Side-chain replacements in a minibinder against a SIMPL domain-containing protein

The target is a SIMPL domain-containing protein from Bacillaceae.

Target sequence: MAETFERQSNLKKDIIQVQGEGSVAASPDTATVTVGVSTEVQDLVQGQQQNARAVAAVIQSIQQTGIPSENIKTLDYRIESVYDYKDGVQTFRGYKITHLLQVTISDLEKVGTVVDTAVQNGANYISDIAFTAKRKEGLYNEALELAVRNSFNKAKTIAGAINVALDSVPVQVEENRIARPLMEYQVPMVKGATSTPIQPGQLLIEATITAIYSFTRRN

Starting binder sequence: ERRTEIKTYVLPATPEVTFDTAIPLAVPLVQEAERRVGRDRRRRITANVYPFKDDDGNDMIRITIIIR

Predicted structure:
């Protein structure tokens, strides 16, 4: 038992450890925006009804641009009591009712129309637009493959420089993934007049691995 | 002395119990919180309604009332 571990430990002294990196560029094919209605009122019941009617009008207007119902989801609904502060005195002002919708847009040419339509029909909250790709899991797997190939090329280069025979099958490969990263970028909605569009293919999906390769000494 | 109070209400998401039908339920729950707070106008009431999945993966709706 202990001798077996010592033999394995001695074999592991003949190793090359490298970090492999890979990336893929992809054009976005999906946009997500949050739109919403915030209503301030003193009468909570009337405020809820007013907010609900405004939200229904926004949803209907977005659907009329061709966005299917399944792509419009409530993200958040909140009622908050609101106060004024003046000269150290806190005075109840009423309630703020906020209903946020997540809108997913597969036809990127429609993004401006969808947002403009929502605002024209009562939306008074608009987030930045997030762009992403539907195939993000598949794109990550492509980046991961490139990272592994990169690690082998590094190990082969090092083995050649020190004149040893590399075993092409790694002893260990560790995926260095803290979380499933989603590469996305956001475009400010209020800057459209002078804003330059982000170039296609600016989604960069990266993978990093740590690989350990063994080698045999030539002497 | 004065601590945040949180009450949570959980409903199954079914064809009859949807996010839209759950939203109006927040109103009477806020009104009940108002009655409990009384004249202490420093306390803030927040109500949230969200979808979530339970431990078994079932679709659920949560209503949270917070008195701060």

The structures and binding effects described here, however plausible, are computed predictions rather than measurements.

Following E34L, the target is predicted to be bound less well than by the starting binder, which serves as the baseline. Glu34, in the binder's first helix, both hydrogen-bonds to the target's Tyr95 and packs against it. Leucine keeps the packing but cannot form the bond, and the binder's Val30 also loses contact with Tyr95. These losses may together explain the decline, and Glu34 stays.

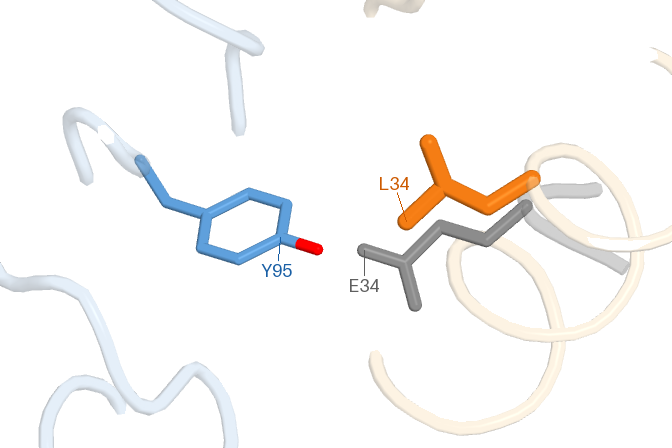
The E34L site beside Tyr95, with the old side chain in gray, the new one in orange and the target's residues in blue. Throughout, dashed lines are the polar contacts of just the one model drawn; the text counts only contacts that most of the models share.

The next design, A26I, is annotated as a probably neutral change. Ala26, in the same helix, only grazes the target's Tyr77 and Ile79, whereas isoleucine packs against both. Elsewhere, the binder's Arg42 gains a backbone hydrogen bond to the target's Gln90. The added contacts bring no evident benefit, so the baseline is unchanged.

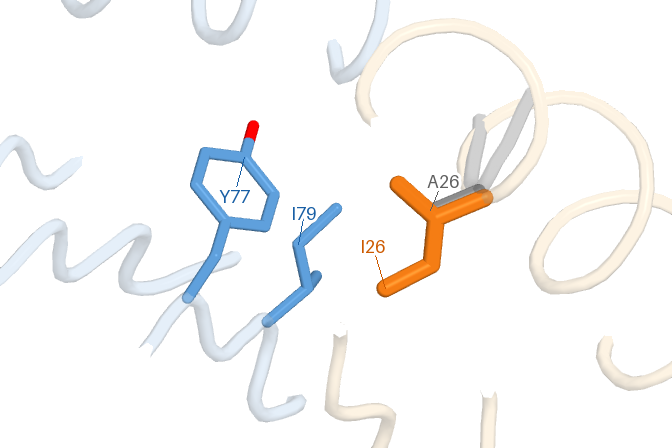
The A26I replacement with the target's Tyr77 and Ile79.

Versus the baseline, the F19R variant is predicted to be an equally good binder. Phe19, also in the first helix, rests on Thr74 in a target strand. Arginine preserves this contact and adds hydrogen bonds to the backbone of the target's Thr74 and Leu75. The cost of removing water from a charged group may offset those bonds, and the replacement is not kept.

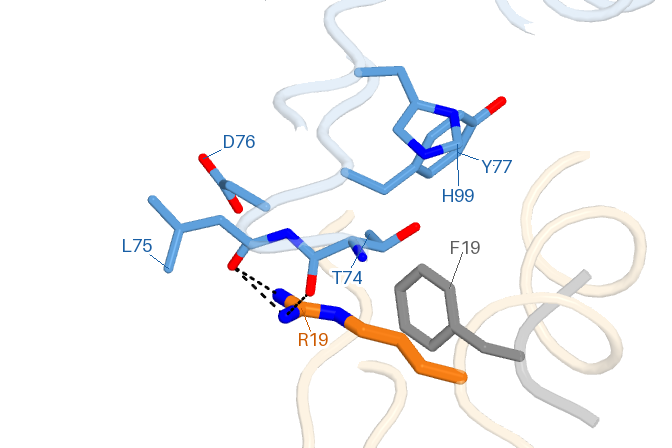
The F19R replacement with the target's Thr74, Leu75, Asp76, Tyr77 and His99.

I23M is expected to leave the binder about as potent at binding the target as the baseline. Ile23 packs from the helix onto the target's Tyr77, and the longer methionine does the same while also reaching the target's His99. Either hydrophobic side chain seems adequate to cover the tyrosine, and Ile23 remains.

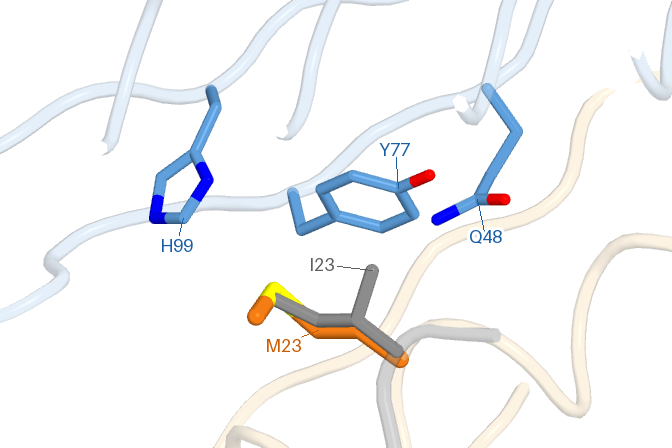
The I23M replacement with the target's Gln48, Tyr77 and His99.

Our model suggests that R42G enhances recognition of the target. Arg42, in a binder loop, makes only glancing contact with the target's Gln90, and glycine just brushes Gln90 and Tyr83. The larger changes involve the binder's Arg39, which gains a backbone hydrogen bond to the target's Tyr83, packing on Phe92 and a hydrogen bond to Tyr95. Meanwhile, the binder's Arg41 loses its backbone bond to Tyr83, and its Val30 stops packing on Tyr95. Glycine allows backbone angles that other residues disfavor, so it plausibly lets the loop settle with Arg39 against this aromatic patch. This design becomes the baseline.

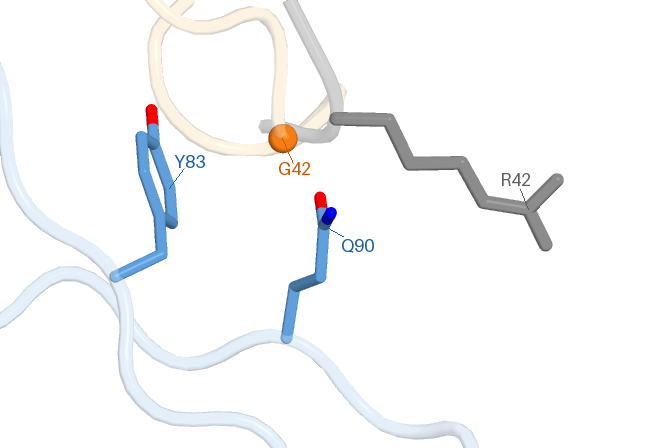
The R42G replacement with the target's Tyr83 and Gln90.

After V30L, the binder is predicted to match the baseline in affinity. Val30, in the first helix, packs against the target's Leu44 and Ile79. Leucine keeps Ile79 but trades Leu44 for Tyr95. Exchanging one nonpolar contact for another appears to gain nothing, and valine is retained.

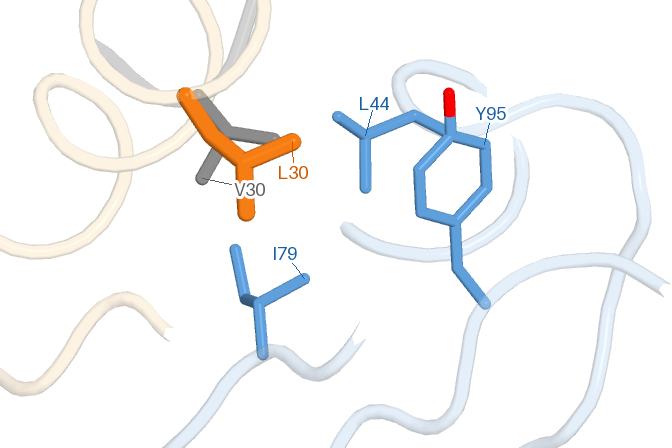
The V30L replacement with the target's Leu44, Ile79 and Tyr95.

Following F19W, the target should be bound about as well as by the baseline, according to the prediction. Tryptophan packs on the target's Thr74 just as phenylalanine does, and its larger ring system finds no further partner. Extra aromatic surface seems to be of little use here, so the baseline stands.

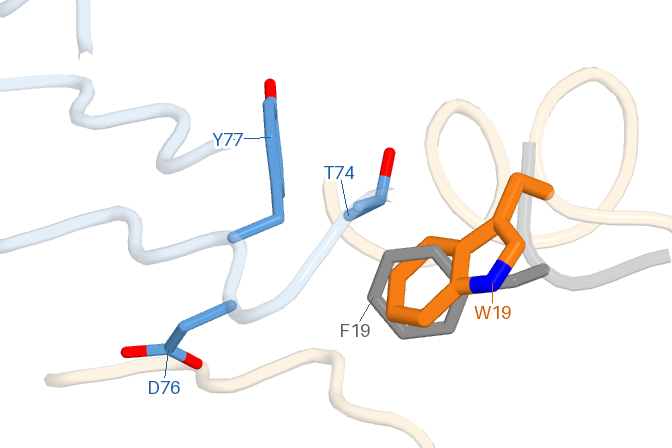
The F19W replacement with the target's Thr74, Asp76 and Tyr77.

R44K is likewise modelled as neutral for binding. The binder's Arg44, in the loop just before its second strand, lies in loose contact with the target's Ser81 and Tyr83. Lysine instead forms a salt bridge with the target's Glu80. Surface ion pairs compete with water and often contribute little, which may be the case here. The replacement is not carried forward.

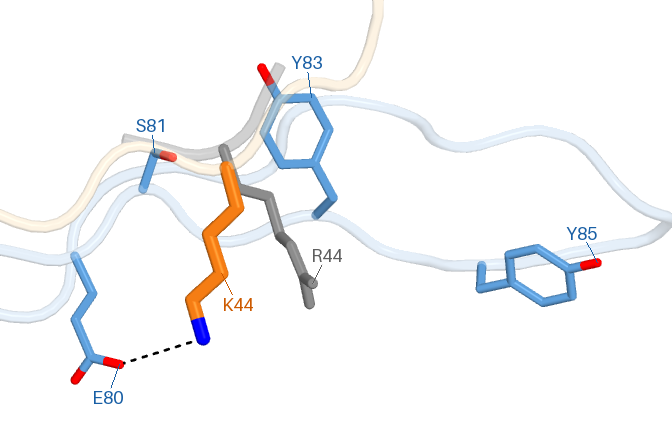
The R44K replacement with the target's Glu80, Ser81, Tyr83 and Tyr85.

Compared with the baseline, the E34A variant is predicted to bind about equally well. Alanine gives up the hydrogen bond from binder position 34 to the target's Tyr95 and hardly reaches the ring. The binder's Arg39 also loses its bond to Tyr95, while Val30 regains its packing there. The glutamate's bond is therefore not indispensable in this design. E34L, which fared worse, lost that Val30 contact, so the packing may matter, but it was also made before R42G and the two are not directly comparable. Glu34 stays.

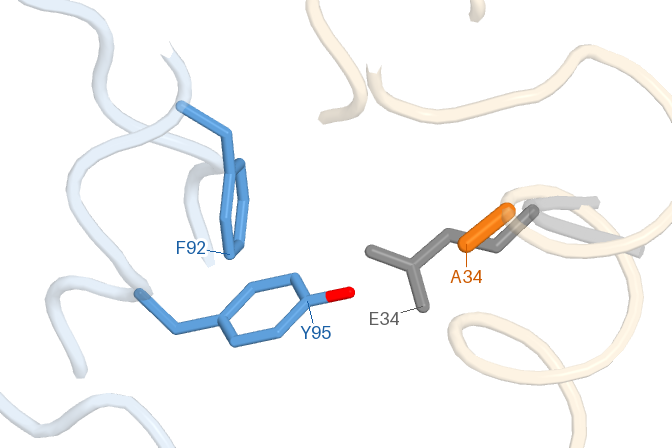
The E34A replacement with the target's Phe92 and Tyr95.

N48R is expected to render the binder more potent at binding the target than the baseline. Asn48, in the binder's second strand, packs on the target's Arg78. Arginine keeps that packing and adds a salt bridge to the target's Asp76, although it also brings a positive charge close to Arg78. The attraction apparently outweighs the repulsion. Unlike the lysine at position 44, this side chain projects from a strand paired with the target, which may help hold the ion pair in place. The design is adopted as the baseline.

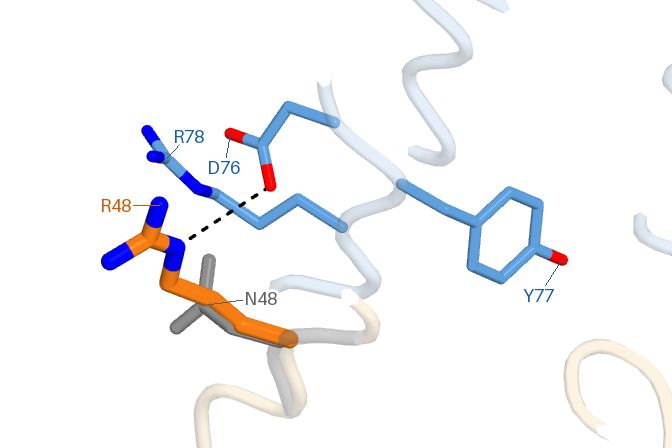
The N48R replacement with the target's Asp76, Tyr77 and Arg78.

Our model indicates that F19I improves recognition of the target. Isoleucine packs on the target's Thr74, as phenylalanine does, and the binder's Ala26 now packs on the target's Tyr77. Since neither arginine nor tryptophan helped at position 19, a more compact side chain may let the helix sit closer to the target strand. This reading is tentative, because those variants were made on earlier baselines and contact with Tyr77 did not help in A26I. F19I joins R42G and N48R in the baseline.

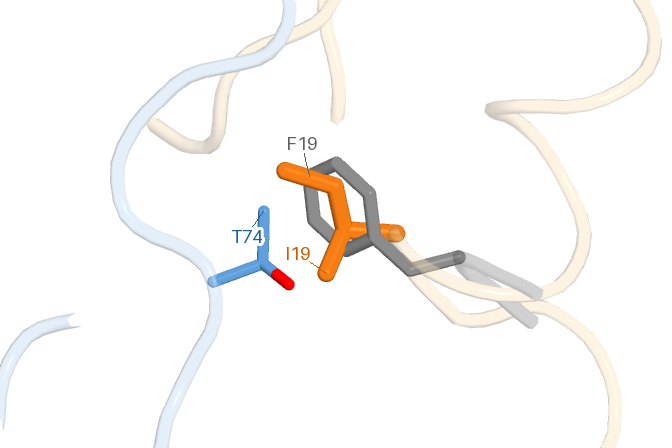
The F19I replacement with the target's Thr74.

After Q31L, the binder's computed affinity is on a par with that of the baseline. Gln31, in the first helix, lightly touches Leu44 and Val45 of a target helix, and leucine packs properly on Leu44. The binder's Val27 and Val30 already cover that residue, so further coverage may be redundant. Glutamine is retained.

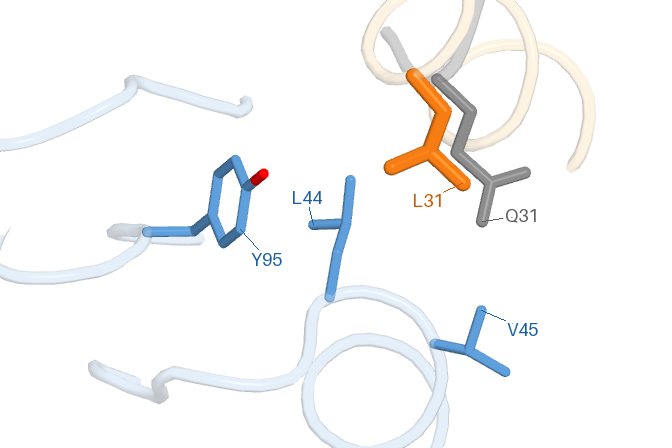
The Q31L replacement with the target's Leu44, Val45 and Tyr95.

Following E1S, the target is predicted to be bound as well as by the baseline. Neither glutamate nor serine at the binder's amino terminus makes a lasting contact with the target. Removing this charge seems immaterial to the interface, and the baseline is unchanged.

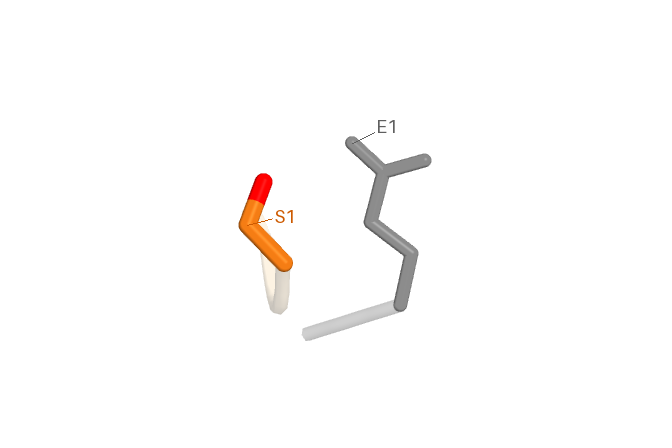
The E1S replacement, with no target residue close enough to be drawn.

The design carrying I67V is also modelled as a probably neutral change. Position 67 lies in the binder's third strand and has no stable target contact with either side chain. Valine is one carbon smaller but keeps the branching that suits a strand, so little disturbance is to be expected. Ile67 remains.

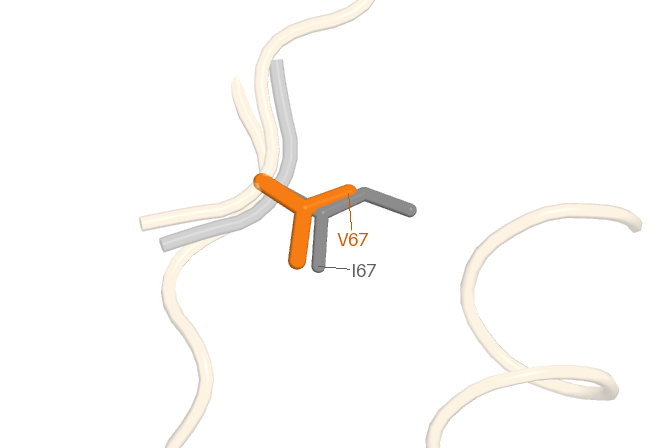
The I67V replacement, with no target residue near enough to appear.

Versus the baseline, the P24L variant is predicted to be neither stronger nor weaker as a binder. Pro24, in the first helix, does not consistently touch the target, and leucine merely skims the target's Gln48. Leucine generally suits a helix better than proline, but no advantage emerges here, and it is not adopted.

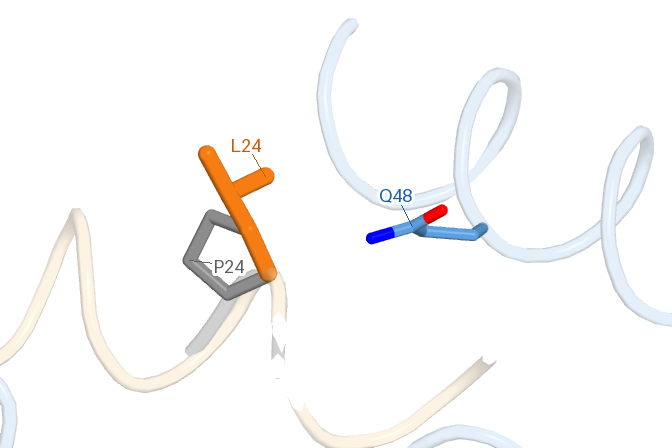
The P24L replacement with the target's Gln48.

D40N is expected to leave binding as potent as in the baseline. Asp40 sits in the binder loop beside Arg39, yet neither it nor asparagine holds a contact with the target. Its charge appears unimportant for recognition, and aspartate stays.

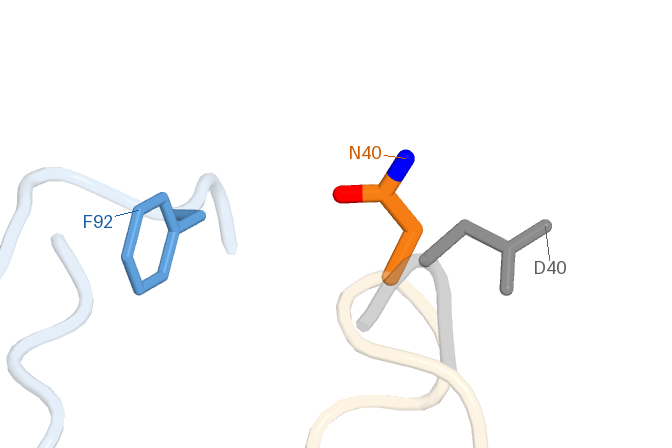
The D40N replacement with the target's Phe92.

The best design overall thus combines R42G, N48R and F19I. It is predicted to bind far better than the starting binder, and its interface is modelled with confidence.

Final binder sequence: ERRTEIKTYVLPATPEVTIDTAIPLAVPLVQEAERRVGRDRGRRITARVYPFKDDDGNDMIRITIIIR

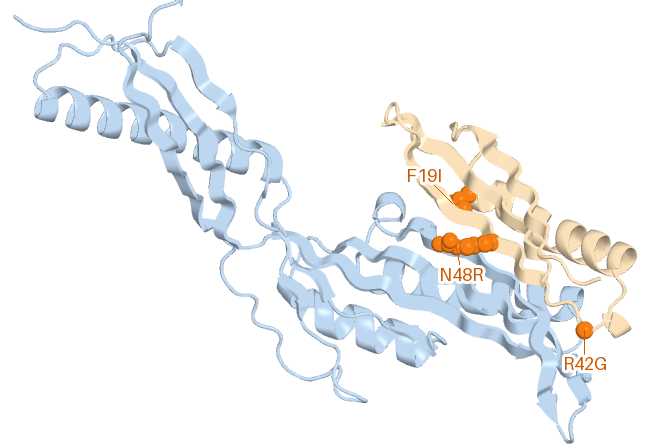
The whole final complex, with the target in pale blue, the binder in pale orange and the side chains that differ from the start as orange spheres.

The predictions favor a binder that pairs a strand with the target and lays a helix alongside. The binder's Ile45, Ala47 and Val49 form backbone hydrogen bonds with the target's Ser81, Ile79 and Tyr77, respectively, and its Thr46 packs on Arg78. These positions were not varied, so their side-chain preferences are unknown. At binder position 48, arginine is favored over asparagine and reaches the target's Asp76 despite the neighboring Arg78.

On the binder's helix, modest nonpolar side chains suffice: isoleucine at 19 against the target's Thr74, Ile23 and Ala26 against Tyr77, and Val27 and Val30 against Leu44, with Ala26 and Val30 also meeting Ile79. In the loop, the predictions favor glycine at 42, which accompanies the engagement of the binder's Arg39 with the target's Tyr83, Phe92 and Tyr95. The binder's Glu34 also bonds to Tyr95, though alanine is tolerated there once Gly42 is present.

The one replacement to avoid is leucine at 34, predicted to weaken the starting binder. The predictions also give no reason to add bulk at binder positions 19, 26 or 30, to pursue peripheral contacts from 31 or 44, or to alter residues that do not touch the target.